# Reading a minibinder interface, one side chain at a time

The target was acyloxyacyl hydrolase from Albidovulum sp.

Target sequence: MPSRLAPLALLVCLASPAAARDIVLSLGYGEFSAEGDREVRMLGIEAHTDRRGNFLGARWGLGVAGAFDDAGAVWIGLGPAAEWDLGRGWFVEASVMPGYYNGGSGGIDLGSELEIRSLLGVGRQIGAHSALSLALSHKSNANIGDINPGMNSLSLRLHWRF

Starting minibinder: MSELRSAFAAYLSSMDFSPRMRKHARSVLELLDRIDPGEDDEEFFEALRELLREIANSDSSERVVEAAERLFEVIERDRRR

Predicted complex (target, then binder):
Amino acid sequence: MPSRLAPLALLVCLASPAAARDIVLSLGYGEFSAEGDREVRMLGIEAHTDRRGNFLGARWGLGVAGAFDDAGAVWIGLGPAAEWDLGRGWFVEASVMPGYYNGGSGGIDLGSELEIRSLLGVGRQIGAHSALSLALSHKSNANIGDINPGMNSLSLRLHWRF
Amino acid sequence: MSELRSAFAAYLSSMDFSPRMRKHARSVLELLDRIDPGEDDEEFFEALRELLREIANSDSSERVVEAAERLFEVIERDRRR
Repeated sequence: MPSRLAPLALLVCLASPAAARDIVLSLGYGEFSAEGDREVRMLGIEAHTDRRGNFLGARWGLGVAGAFDDAGAVWIGLGPAAEWDLGRGWFVEASVMPGYYNGGSGGIDLGSELEIRSLLGVGRQIGAHSALSLALSHKSNANIGDINPGMNSLSLRLHWRF
Repeated sequence: MSELRSAFAAYLSSMDFSPRMRKHARSVLELLDRIDPGEDDEEFFEALRELLREIANSDSSERVVEAAERLFEVIERDRRR
């Protein structure tokens, strides 16, 4: 008998101190490339694992992210997230996270519930456990749907590093 | 470093800096202005403001890319201290 507890157990494991090395809170603004006149304000939260991998000079691991906007849309994604340490607290961050998008009653149809977020940002450590970054991101269904209007966003990201 | 700067420039060049994106950059500047940086963070906050101003006033991705390159120059100068 499958248990309703299996998804909760996975979430608890991902949120455990041994799995999470940083939490990111974001506040941003998005626009829909095909719609022109629609813009949204967005709040997001992410959690990242320890970055044990190496790729192109970056340390990388996995992240899980959720974003909510004021049109009522929700996106939840999971995927690789990387940081390049540039010295003296500076860093570049990048991630590519496939995820689930639901526009709700007021959100824009992005052509698919599958939406892949690409993100690129630059930031700096601003305290013993905190960093601030500015990021650009794009959500796309990679032409899996009949339409792919896409969504661009600009955000400020507060990182808390355990 | 040169590969990372090139990748950064390529991503920025793929973005559409519409009139709406310029409005968003001004909104983010207003949020950033509400944060009072410590003395050690003033150069960082000013570099972010400068990049945001170029996004807000830019008519092309090339100018945003140039602003990002200036940000990387700030980073390189700071690293050499």

All structures and binding effects described here were computed, and only experiments could confirm them.

## The loop after helix 1

The first trial swapped the binder's Met15 to Val, and predicted binding was weaker. Methionine had reached from this loop to the target's Leu136 and Asn152, whereas valine touched only Leu136. The binder's His24 also lost a hydrogen bond to the backbone of target Gly30. A short, branched side chain probably could not span the patch, and the starting sequence remained the working design.

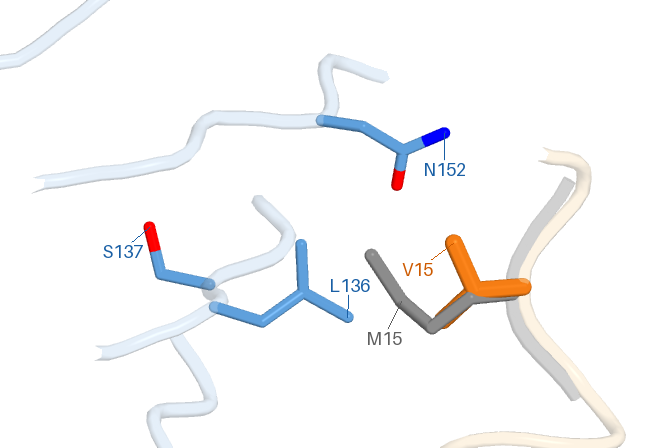
Binder Met15 to Val beside Leu136, Ser137 and Asn152, with the old side chain gray, the new one orange and target residues blue. The close-ups each come from a single predicted structure, whose polar contacts are dashed; the discussion ignores those that don't recur across predictions.

## Helices 2 and 3

Changing Leu52 to Met in the binder's helix 3 made a far poorer predicted binder. Leucine had rested against the target's Leu134, but the variant could not be placed reliably on the target. Both residues are hydrophobic, so leucine's compact, branched shape may have mattered, though no contacts were available to confirm it.

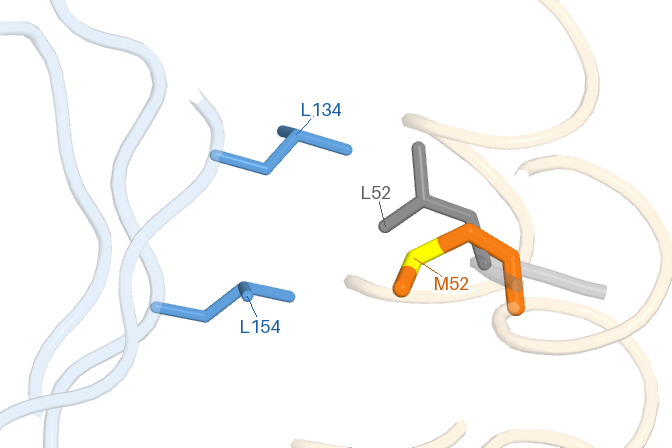
Binder Leu52 to Met, with the target's Leu134 and Leu154.

With Arg20 swapped to Glu in helix 2, the binder ranked far lower. Arginine had lain against the target's Glu31, Asp37 and Glu39, forming a salt bridge with Asp37. The variant's position on the target was uncertain. Charge repulsion was a likely cause, since the swap brought a negative side chain to an already acidic patch.

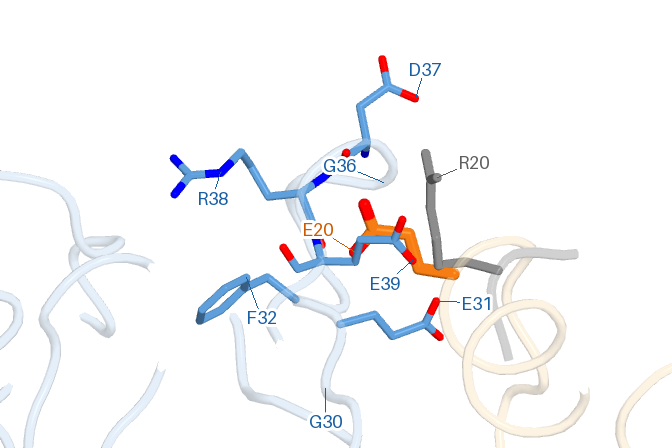
Binder Arg20 to Glu, laid onto the earlier design's pose, near the target's Glu31, Asp37, Arg38 and Glu39.

Next, Phe44 to Leu in the binder's helix 3 came out far behind in the prediction. The phenyl ring had covered a broad patch formed by the target's Trp90, Gly123, Arg124, Ile126 and Leu132. No dependable binding arrangement emerged with leucine, which suggested that a smaller hydrophobic group could not stand in for the flat ring.

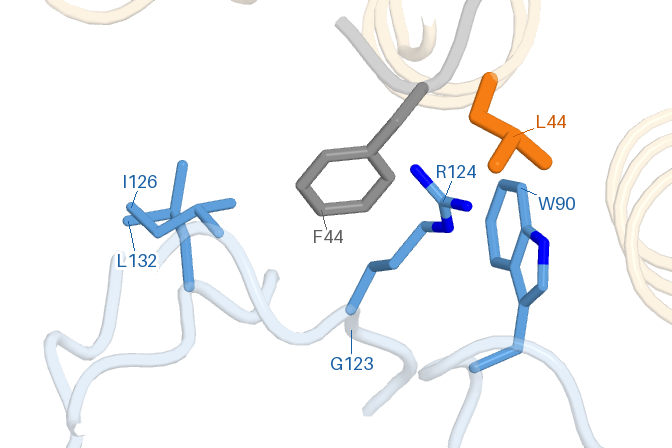
Binder Phe44 to Leu, overlaid on the earlier design's pose, with the target's Trp90, Arg124, Ile126 and Leu132.

Predicted binding was also much weaker after the binder's Leu32 was changed to Phe. This helix 2 leucine had only grazed the target's Leu132 and Leu156, and the variant's placement was unreliable. Such light contact did not explain so large a drop, although the ring might have crowded the target or the binder's own helices.

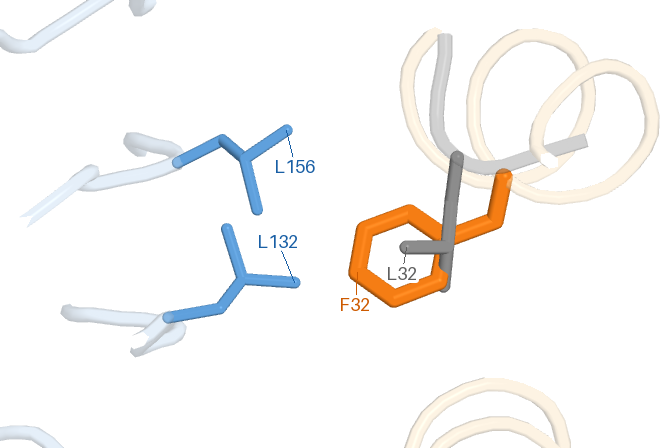
Binder Leu32 to Phe, near the target's Leu132 and Leu156.

## The patch around target Leu136

Swapping Phe17 to Gly, in the binder's loop after helix 1, was predicted to destabilize the complex. Phenylalanine had leaned on the target's Leu136, while glycine, which has no side chain, kept no consistent contact. The binder's Leu12 picked up Leu136 instead, apparently without making up for the ring. Glycine may also have loosened the loop.

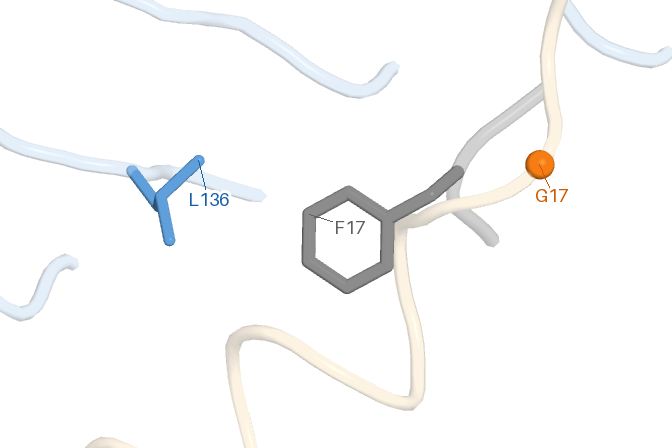
Binder Phe17 to Gly, beside the target's Leu136.

A trial of Phe17 to Asp likewise ranked below the working design. Aspartate found no lasting partner on the target, and the binder's Leu12 again met target Leu136. Farther away, binder Asp40 lost its backbone hydrogen bond to target Arg124. Since both a flexible and a charged replacement fell short, the shared cause was plausibly the missing hydrophobic ring.

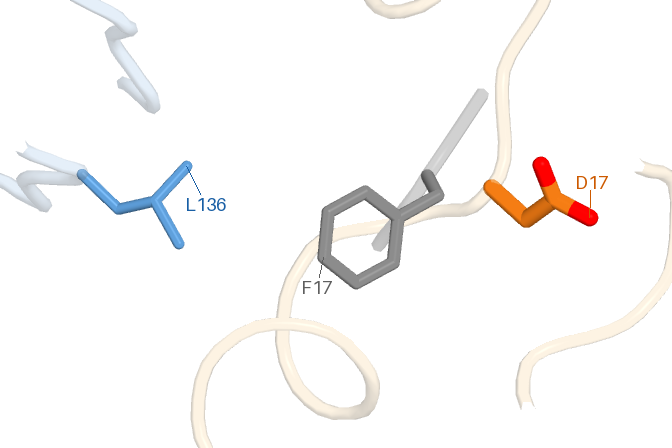
Binder Phe17 to Asp, with the target's Leu136.

In the binder's helix 1, Tyr11 to Phe gave weaker predicted binding. Tyrosine had packed against the target's Leu120 and Leu136 and made hydrogen bonds to Ser118, including its backbone. The variant had no trustworthy placement. Because this swap removed only the hydroxyl, that group probably helped fix the ring in position.

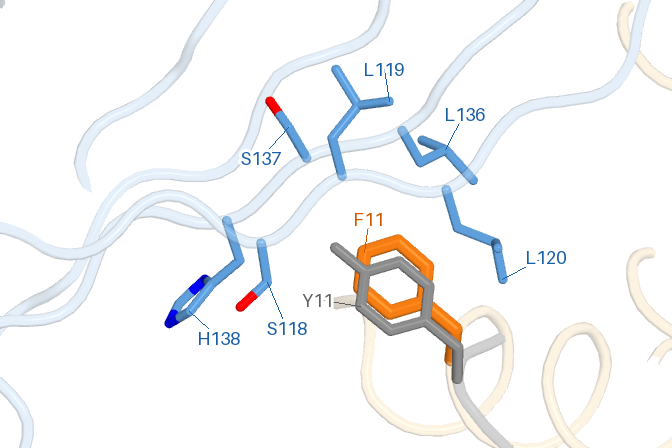
Binder Tyr11 to Phe, among the target's Ser118, Leu120, Leu136 and His138.

## Around target Arg88 and Trp90

The binder's Phe44 to Glu swap came out behind in the prediction. In a shifted pose, glutamate formed a salt bridge with the target's Arg88 and still touched Trp90, but gave up the ring's contacts with Gly123, Arg124, Ile126 and Leu132. Binder Lys23 also lost its salt bridge to target Glu39. As with leucine, losing the ring's broad coverage seemed costly, although the new charge pair may have softened the loss.

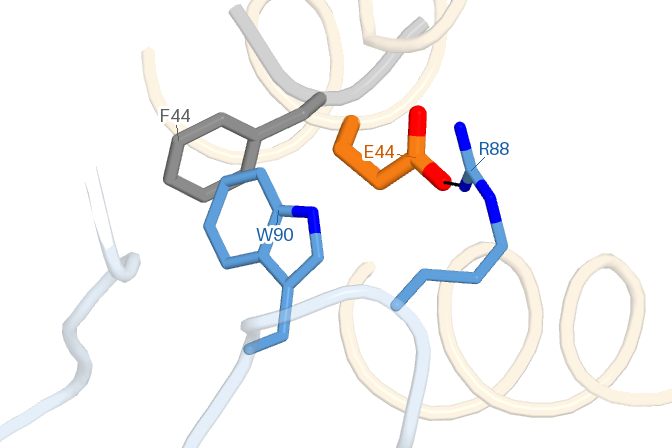
Binder Phe44 to Glu, with the old binder laid onto the new pose beside the target's Arg88 and Trp90.

Arg79 to Leu, in the binder's helix 4, was predicted to stabilize the complex. Arginine had touched the target's Leu86 and hydrogen-bonded to its backbone. Leucine gave up that bond but packed along Leu86, Gly87 and Arg88. The wider packing, perhaps helped by removing a positive charge near Arg88, appeared to outweigh the loss. Leu79 joined the working design.

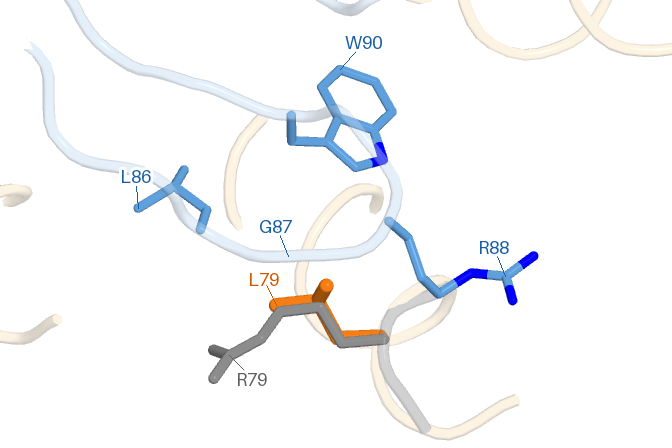
Binder Arg79 to Leu, against the target's Leu86, Gly87, Arg88 and Trp90.

## The start of helix 2

On that new background, Arg20 to Gly made a poorer predicted binder. Arginine's salt bridge to the target's Asp37 disappeared, and glycine merely brushed Tyr29 and Glu39. The binder's Lys23 lost its salt bridge to Glu39 as well. Together with the larger drop for glutamate, this suggested that removing the positive charge hurt and reversing it hurt more.

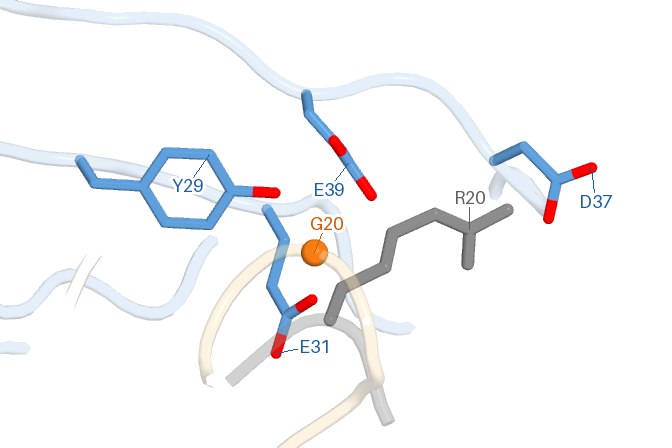
Binder Arg20 to Gly, near the target's Tyr29, Glu31, Asp37 and Glu39.

One position along, the binder's Met21 to Asn swap ranked far lower. Methionine had stretched across the target's Glu31, Leu136, Asn152 and Leu154, while asparagine kept only a faint touch on Glu31. The salt bridge from binder Lys23 to target Glu39 vanished here too. A short polar group was probably ill suited to reaching and covering the target's leucines.

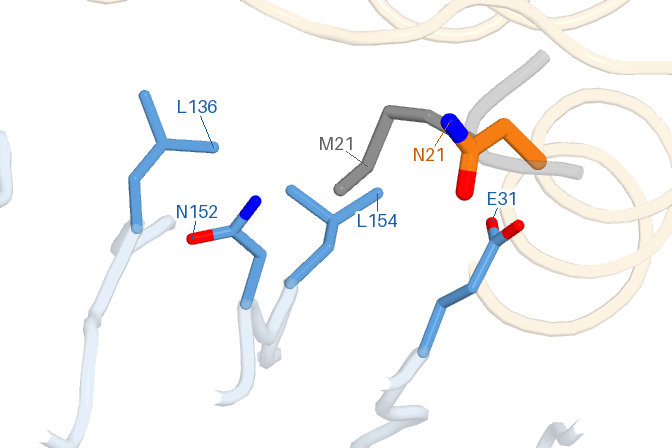
Binder Met21 to Asn, with the target's Glu31, Leu136, Asn152 and Leu154.

## The strands bearing target His138 and Tyr29

Met15 to Phe in the binder's loop produced much stronger predicted binding. The ring kept methionine's contacts with the target's Leu136 and Asn152 and added Ser137 and His138. Nearby, binder Tyr11 gained packing against target Ser118, though it lost a hydrogen bond to the His138 backbone. Where valine had covered less of these strands, phenylalanine covered more, which likely explained the gain. Phe15 was carried forward alongside Leu79.

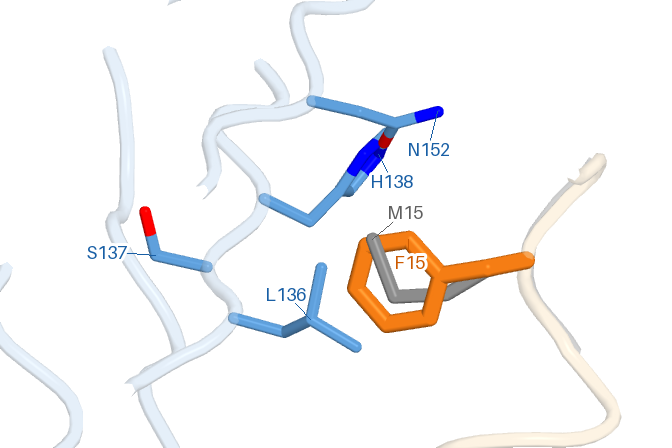
Binder Met15 to Phe, over the target's Leu136, Ser137, His138 and Asn152.

When His24 was swapped to Ile in helix 2, the binder ranked higher. Histidine had touched the target's Tyr29, Gly30 and Glu39 and hydrogen-bonded to the Gly30 backbone. Isoleucine kept Tyr29 and Gly30, dropped the bond and Glu39, and reached Leu154. Binder Leu52 also gained contact with Leu154 as binder Met21 lost it. Hydrophobic packing seemed to suit this spot better than polar bonding, and the working design took on Ile24.

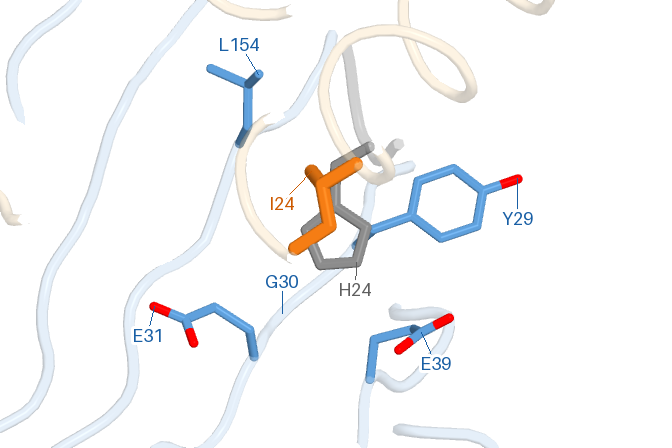
Binder His24 to Ile, with the target's Tyr29, Gly30, Glu39 and Leu154.

The binder's Phe15 to Trp swap came out behind that updated design in the prediction. Tryptophan held on to the target's Leu136 and Asn152 but lost Ser137 and His138, and binder Tyr11 lost its hydrogen bonds and packing with target Ser118. The larger ring may have been too bulky to settle in without disturbing the tyrosine, so Phe15 stayed.

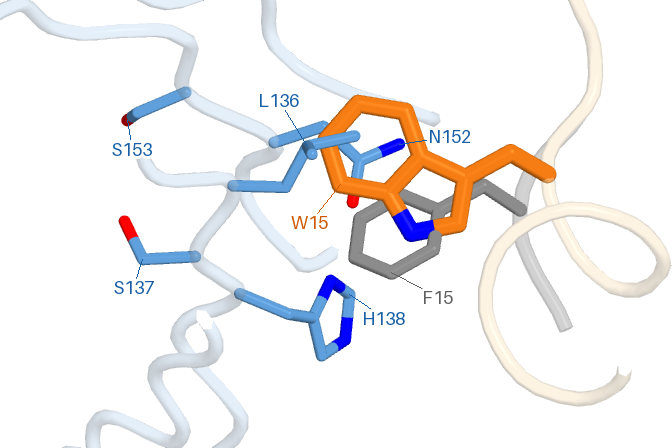
Binder Phe15 to Trp, near the target's Leu136, Ser137, His138 and Asn152.

Predicted binding was essentially unchanged by Ser27 to His in the binder's helix 2. Either side chain rested on the target's Tyr29, and histidine found no new partner, while binder Val28 lost its own contact with that tyrosine. The position appeared to have room for a ring without benefiting from it. Serine was retained.

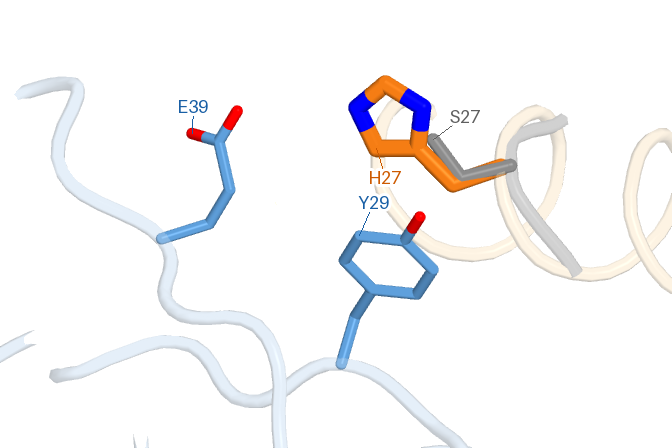
Binder Ser27 to His, beside the target's Tyr29 and Glu39.

Replacing the binder's Tyr11 with His gave a much poorer predicted binder. Histidine still packed on the target's Leu120 and Leu136 but lost all contact with Ser118, and binder Phe15 no longer touched target His138. Although histidine can form hydrogen bonds, it was probably too short to make these ones. Its smaller, more polar ring may also explain why it cost more than phenylalanine had.

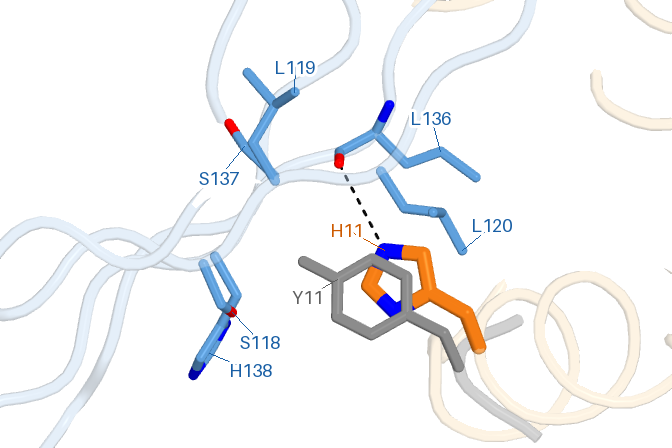
Binder Tyr11 to His, among the target's Ser118, Leu120, Leu136 and His138.

With Lys23 changed to Arg in helix 2, the binder ranked about level with the working design. Both side chains lay against the target's Glu39 and formed a salt bridge with it, so either positive group seemed adequate. Binder Arg20 lost a contact with target Arg38, to little apparent effect, and lysine stayed.

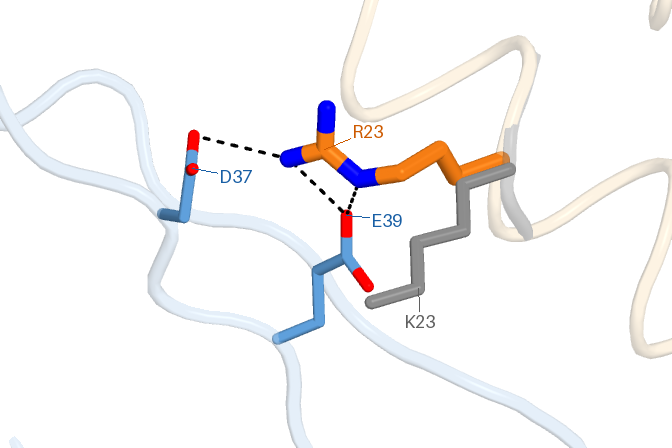
Binder Lys23 to Arg, near the target's Asp37 and Glu39.

## The whole interface

The best design combined Arg79 to Leu, Met15 to Phe and His24 to Ile. It ranked far higher than the starting minibinder, and its interface was predicted with confidence.

Final sequence: MSELRSAFAAYLSSFDFSPRMRKIARSVLELLDRIDPGEDDEEFFEALRELLREIANSDSSERVVEAAERLFEVIERDLRR

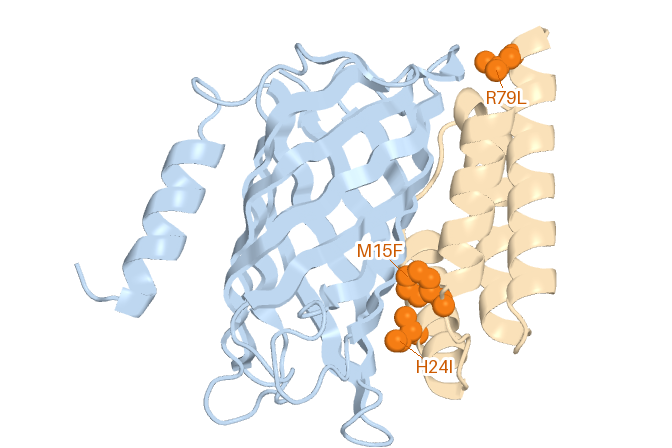
The final complex, with the target pale blue, the binder pale orange and the side chains that differ from the start as orange spheres.

## What this target wants from a binder

The predictions favored hydrophobic side chains sized to cover the target's strands. That meant phenylalanine at binder position 15 over target Leu136 and His138, phenylalanine at 44 across the patch from Trp90 to Leu132, isoleucine at 24 between Tyr29 and Leu154, and leucine at 79 along Leu86 to Arg88. They also favored keeping the binder's Phe17, Met21, Leu32 and Leu52, though Phe17 had no steady target contact in the final model and Met21 touched only Glu31.

Polar groups were favored at specific sites. Binder position 11 did best with tyrosine, whose hydroxyl could reach target Ser118. Position 20 did best with arginine facing the acidic patch, where it ended up hydrogen-bonding to the backbone of target Gly36. Position 23 accepted lysine or arginine opposite target Glu39, and position 27 tolerated serine or histidine.

The predictions argued against a negative charge at binder position 20, against smaller or polar replacements at 17, 21 and 44, and against excess bulk, such as tryptophan at 15 or phenylalanine at 32. Even mild-looking swaps at 11, 44 and 52 were disfavored, so a side chain's exact shape and reach appeared to matter as much as its chemical class.